The surface that this minibinder covers on stage V sporulation protein S, from an unclassified Paenibacillus, is made of a helix and the β-strands beside it. Every structure here is computed, and so is every effect on binding: these are predictions, not measurements.

The target sequence is: MAIARTGELATAGSQEEVVVYKVSTKTKVSFLSGAIASAIQSEKVTELQVVGAGALNQAMKSVAVARGMTVSNGYSLVVVPSFFDVEIDGERKTAIKLLVQSM

The starting binder is: PTKEERDMDKIVAKVVKAVEDLLALQRNQGKKVSILIPFDADHLTMYASVDGKKYTITFTPDSIDVVEQ

Structure prediction before any mutation:
């Protein structure tokens, strides 16, 4: 199950609320896509945190479905992948984060 | 699954592989990598930069086309 939290992104001259989900191979695309679509329509940034190719696949499918849910309202989605490190059960692991936002 | 769903699954698999390969250049070789993926239209485009060289990568269900900008 994805766990959401709220963060803040700081850039030159702007700030946005960020909703964070941890994604796994068991994450339901129907749930996550709805969450992404809701965030886009509320003009929030979603950060999807994934470890491994299976979770990345689920996250990307969910973005594709969310795009279909939001395109009729004029939203265009962009995804920005990058690395970050996490600690899971005392072990440091390398993960990918996907920032999902409207253009 | 519909044809549209199968096609998107093929595209997503290719995009996943490309993201992992590009980010591995940064992790394993110290290259400066950035990636941006617009989800627009009926094909998927990725814009990547690797050590300042810019690439446009276009994904279809059956192909990956890479063009240096």
């Amino acid at each position: 199950m994805a766990i959401a939290r709220t963060g803040e992104l700081a850039t030159a001259g702007s700030q946005e609320e960020v909703v964070v989900y941890k994604v796994s191979t068991k994450t339901k695309v129907s749930f996550l896509s709805g969450a992404i679509a809701s965030a886009i329509q509320s003009e929030k940034v979603t950060e999807l945190q994934v470890v491994g190719a299976g979770a990345l696949n689920q996250a990307m499918k969910s973005v594709a479905v969310a795009r279909g849910m939001t395109v009729s309202n004029g939203y265009s989605l962009v995804v920005v992948p990058s690395f970050f490190d996490v600690e899971i059960d005392g072990e440091r692991k390398t993960a990918i984060k996907l920032l999902v936002q409207s253009m | 699954p519909t044809k549209e769903e199968r096609d998107m699954d093929k595209i997503v698999a290719k995009v996943v592989k490309a993201v992992e390969d590009l980010l591995a250049l940064q992790r394993n070789q110290g290259k400066k990598v950035s990636i941006l993926i617009p989800f627009d239209a009926d094909h998927l485009t990725m814009y990547a930069s690797v050590d300042g060289k810019k690439y446009t990568i276009t994904f279809t269900p059956d192909s990956i086309d890479v063009v240096e900008q």

The binder's first helix lies across the target's Leu56, Met60 and Lys61 and reaches Phe83. Its first strand runs along the target's Leu77 to Pro81, with the binder's Phe39 lodged among Met60, Val63, Ala64, Arg67 and Val79. Each mutant carries one swap in the current lead, the best design so far, and is compared with it.

Problem. The binder's Ile37, in the first strand, makes a backbone hydrogen bond with the target's Val79 and rests against Pro81. What does Ile37→Trp do?

Solution. It is predicted to diminish binding sharply, and the binder can no longer be placed with confidence. There are no reliable new contacts to read, but the large indole may keep the paired strands from closing.

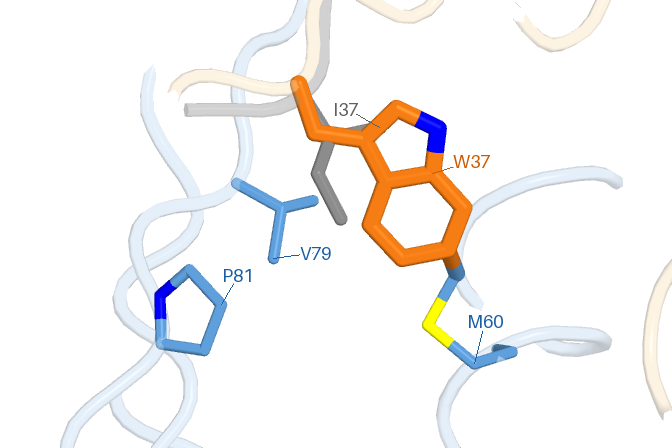
Ile37→Trp near Met60, Val79 and Pro81, with the old side chain gray, the new one orange and the target's residues blue. These views use one predicted model apiece and draw its polar contacts as dashes; some don't hold up in repeat predictions, and the text doesn't count them.

Problem. Take the same isoleucine, beside the target's Val79 and Pro81. How does Ile37→Phe fare?

Solution. This mutant is far inferior by the score, again with no trustworthy docking. Even a single flat ring seems a poor substitute for a compact, β-branched side chain that suits a strand.

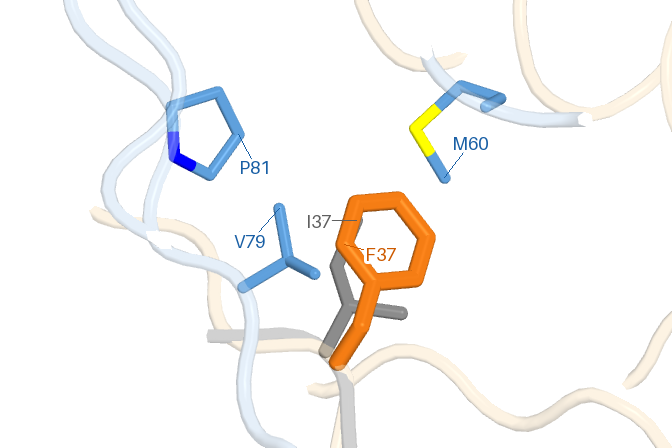
Ile37→Phe with the target's Met60, Val79 and Pro81.

Problem. Ala41, in the loop after that binder strand, only grazes the target's Arg67. What follows from Ala41→Lys?

Solution. Predicted binding is essentially unchanged, and the swap is not kept. Lysine also just brushes Arg67, so the two positive charges can probably stay apart.

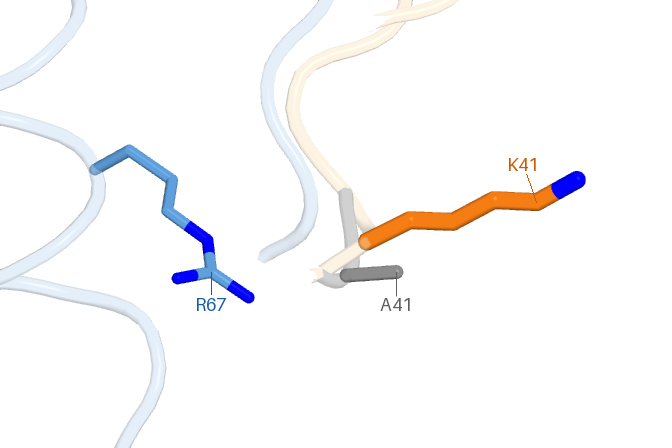
Ala41→Lys beside the target's Arg67.

Problem. The binder's strand residue Leu36 leans on the target's Val78. What about Leu36→Phe?

Solution. The mutant is level by the score, so leucine stays. The ring still meets Val78, and the binder's Ile37 adds a contact with Val79. One hydrophobic side chain apparently serves as well as the other.

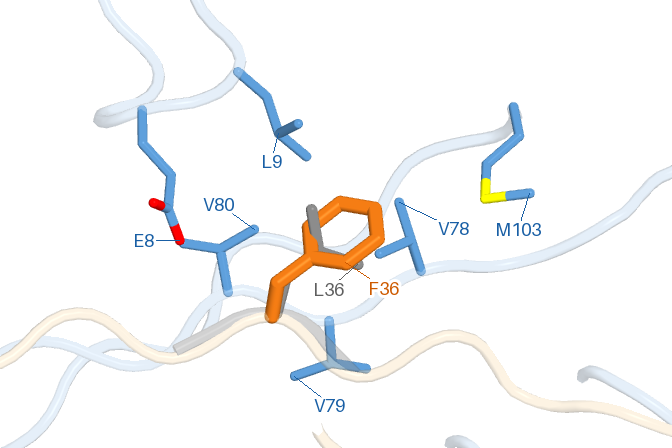
Leu36→Phe with target residues including Val78, Val79, Val80 and Met103.

Problem. Asp40, in the binder's loop, lies at the fringe of the target's Arg67 and Met103. How does Asp40→His change things?

Solution. It is predicted to boost binding, and this mutant becomes the current lead. His40 makes a hydrogen bond to Arg67 through the backbone, while the binder's Pro38 eases away from Met103. Since the bond involves the main chain, histidine may help indirectly, by changing how the loop sits.

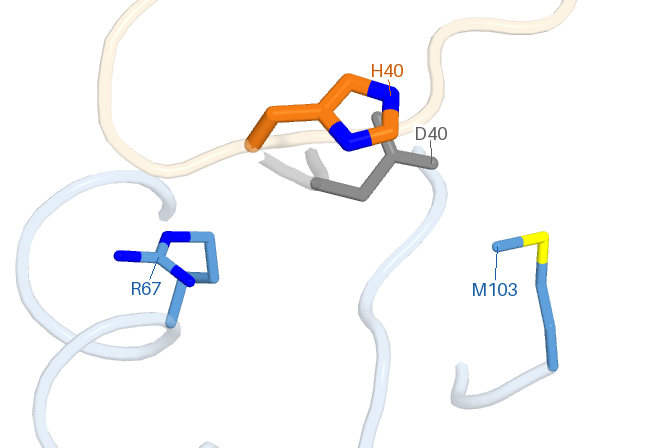
Asp40→His near the target's Arg67 and Met103.

Problem. In the current lead, Val15 of the first helix scarcely reaches the target's Met60. What happens with Val15→Tyr?

Solution. Affinity is expected to be greatly reduced, and the swap is dropped. Tyrosine does press against Met60, and the binder's Ile37 gains Val79, while its Val12 loses Asn57. The bulky ring may disturb the seating of the helix, so a fuller contact need not mean a better fit.

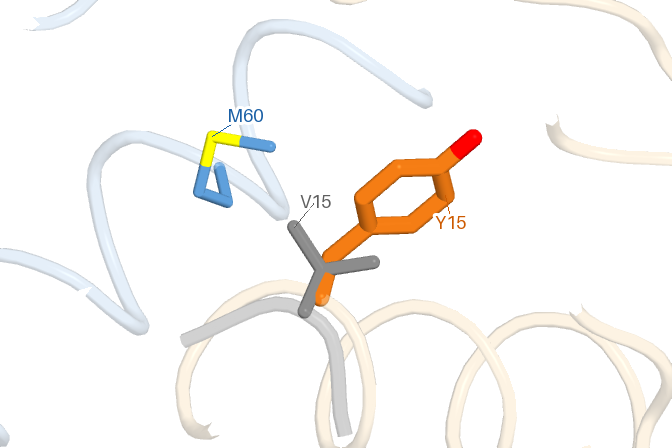
Val15→Tyr beside the target's Met60.

Problem. Further along the binder's helix, Glu20 lies against the target's Ala53 and Leu56. What does Glu20→Trp bring?

Solution. No real change in affinity is expected, and the current lead stands. Tryptophan contacts the target's Gly52 and Ile96 instead, and the binder's Val12 loses Asn57. Trading one set of neighbours for another seems to come out even.

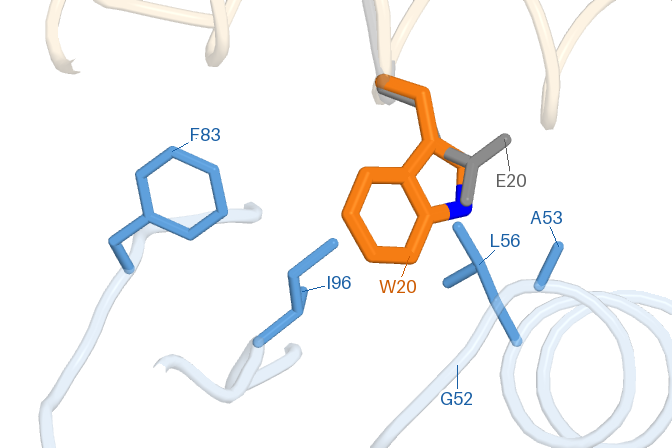
Glu20→Trp among the target's Gly52, Ala53, Leu56, Phe83 and Ile96.

Problem. Consider that glutamate again, on the target's Ala53 and Leu56. What is the effect of Glu20→Gln?

Solution. The score hardly separates the two designs, so glutamate remains. Glutamine keeps both contacts. Together with the tryptophan result, this suggests that the negative charge matters little here.

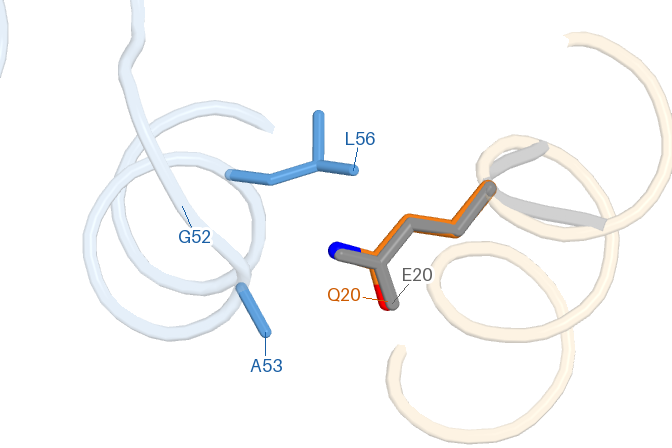
Glu20→Gln with the target's Gly52, Ala53 and Leu56.

Problem. The binder's Ile37 still pairs with the target's Val79 and touches Pro81. How does Ile37→Tyr fare?

Solution. A steep fall in predicted binding rules it out, and the model finds no dependable arrangement of the two chains. Tyrosine behaves like the other aromatics, which points to ring size and shape as the likely trouble.

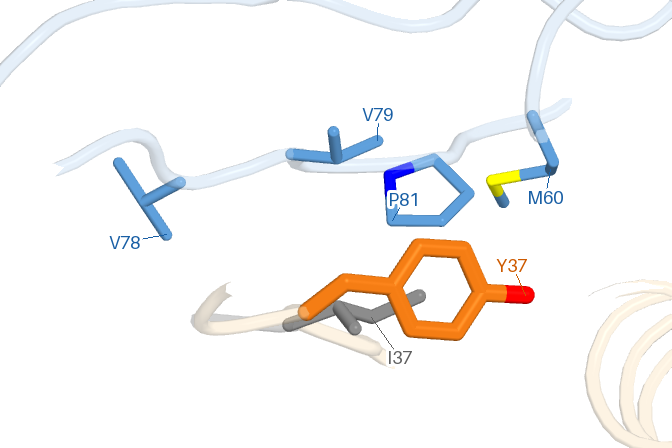
Ile37→Tyr, laid onto the earlier design's pose, with the target's Met60, Val78, Val79 and Pro81.

Problem. The binder's Ala41 remains at the edge of the target's Arg67. What does Ala41→Glu do?

Solution. It is expected to reduce affinity, so alanine stays. Glutamate settles against Arg67 without forming a salt bridge, and the binder's Val12 loses Asn57. These contacts do not explain the decline, but they show that nearby opposite charges guarantee nothing.

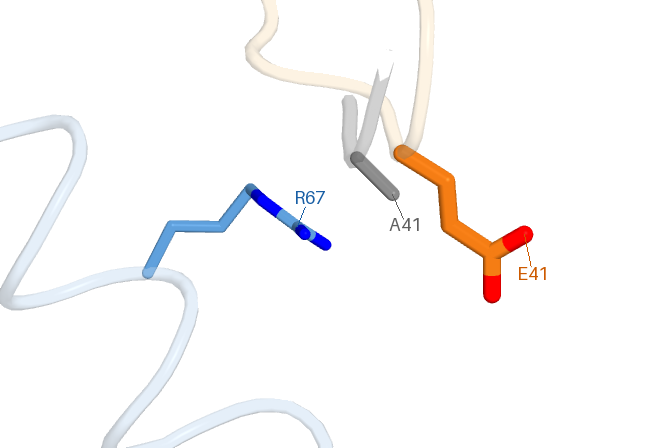
Ala41→Glu beside the target's Arg67.

Problem. Return to the binder's Leu36, resting on the target's Val78. What comes of Leu36→Trp?

Solution. Predicted binding holds about steady, and the swap is not carried forward. The indole spans Val78 and Val80, and the binder's Ile37 picks up Val79. Neighbouring side chains on a strand point opposite ways, which may be why position 36 accepts rings and position 37 does not.

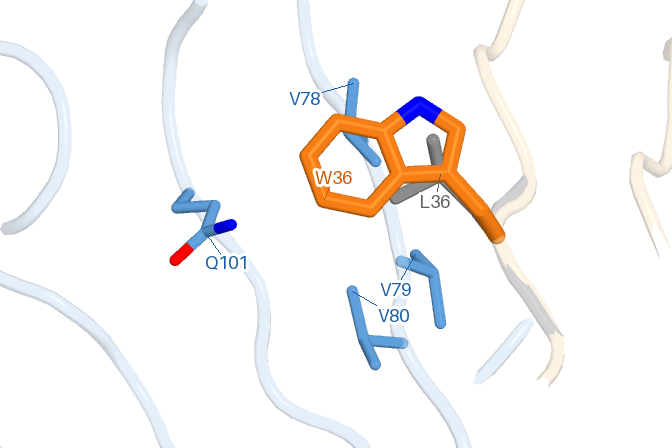
Leu36→Trp with the target's Val78, Val79, Val80 and Gln101.

Problem. The binder's Ile37 meets the target's Val79 through its backbone and Pro81 through packing. What about Ile37→Pro?

Solution. By the score it is far inferior, and no credible complex emerges. Proline has no backbone NH to donate and bends a strand, so it probably breaks the pairing with Val79.

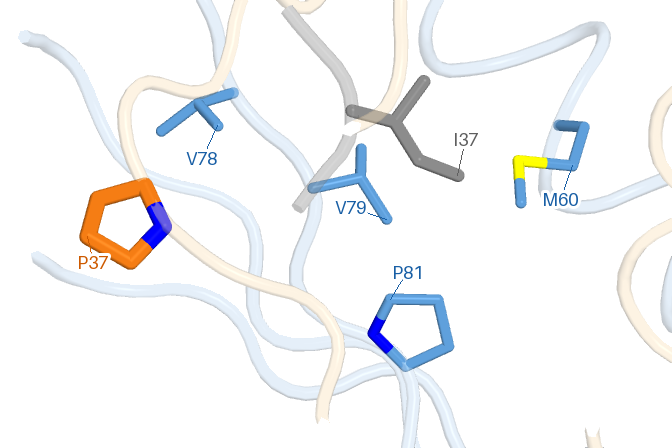
Ile37→Pro, superimposed on the earlier design's pose, with the target's Met60, Val78, Val79 and Pro81.

Problem. Val12, on the binder's helix, nestles among the target's Asn57, Met60 and Lys61. What does Val12→Ala do?

Solution. This swap is predicted to diminish binding severely and is discarded. Alanine loses Met60 and only skims Asn57 and Lys61. The binder's Ile37 gains Val79 and its Pro38 regains Met103, but these apparently cannot make up for the gap left by two missing methyl groups.

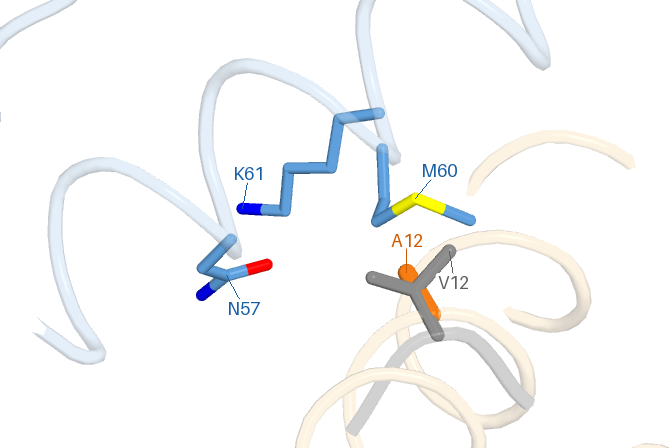
Val12→Ala with the target's Asn57, Met60 and Lys61.

Problem. One helical turn earlier, the binder's Asp9 forms a salt bridge with the target's Lys61. How does Asp9→Leu fare?

Solution. The expected affinity drops a long way, so aspartate stays. Leucine touches Lys61 but cannot pair with its charge, and the binder's Val12 loses Asn57. The salt bridge is the likelier cause, since the Asn57 contact also vanishes in the neutral Glu20→Trp mutant.

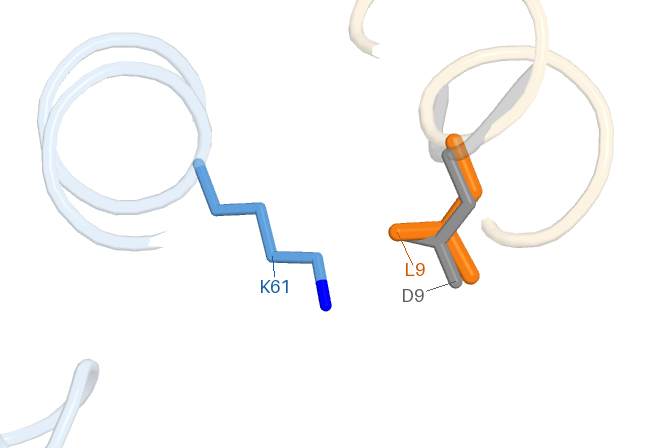
Asp9→Leu beside the target's Lys61.

Problem. Pro38, in the binder's strand, has only glancing contact with the target's Leu77, Val78 and Met103. What follows from Pro38→His?

Solution. The mutant is superior by the score and becomes the current lead, carrying His40 with it. His38 hydrogen-bonds to the target's Ser76 and lies against Val78 and Met103. The binder's Leu36 also reaches Val80, while its Ile37 leaves Pro81. The imidazole plausibly suits this mixed patch by offering both a polar edge and a flat face, and removing proline may also relax the strand.

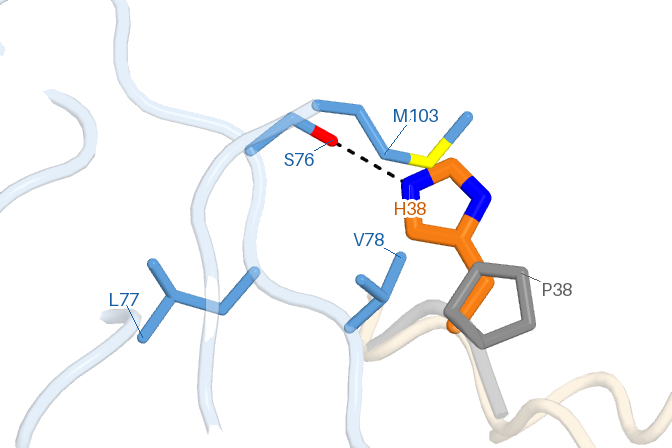
Pro38→His with the target's Ser76, Leu77, Val78 and Met103.

Problem. The binder's helical Val16 sits against the target's Ala53, Leu56 and Asn57. What does Val16→Met change?

Solution. Predicted affinity is much the same, and valine is retained. Methionine keeps all three neighbours. The binder's Val15 gains Met60, and its Leu23 and Ile37 gain Pro81, while packing is lost between its Asp9, Val12 and Val19 and the target's Lys61, Asn57 and Leu56, respectively. The gains and losses appear to cancel.

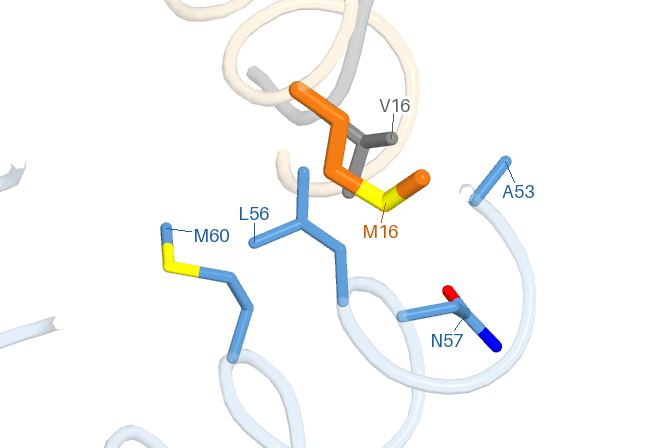
Val16→Met with the target's Ala53, Leu56, Asn57 and Met60.

The best design overall carries Asp40→His and Pro38→His. It is superior to the start by the score, and its interface is modelled with confidence.

Its sequence is: PTKEERDMDKIVAKVVKAVEDLLALQRNQGKKVSILIHFHADHLTMYASVDGKKYTITFTPDSIDVVEQ

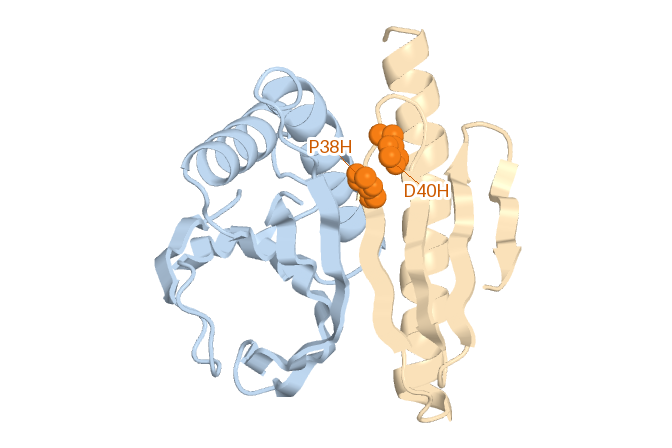
The whole final complex, with the target pale blue, the binder pale orange and the side chains that differ from the start as orange spheres.

What, then, does this target want from a binder? The predictions favor a strand that pairs with the target's Leu77 and Val79, with isoleucine at binder position 37 and histidine at 38 to reach Ser76, Val78 and Met103. Histidine is also preferred to aspartate at loop position 40. On the binder's helix, they favor aspartate at 9 for the target's Lys61, a valine-sized side chain at 12 to cover Met60, and valine over tyrosine at 15. The binder's Phe39 and Leu23 supply hydrophobic packing in both the starting and final models, though no swap tests them.

Binder positions 16, 20 and 36 accept the alternatives tried, larger ones included, with no clear predicted gain. The predictions argue against aromatics or proline at 37, a bulky ring at 15, shrinking 12, losing the charge at 9 and, less strongly, glutamate at 41.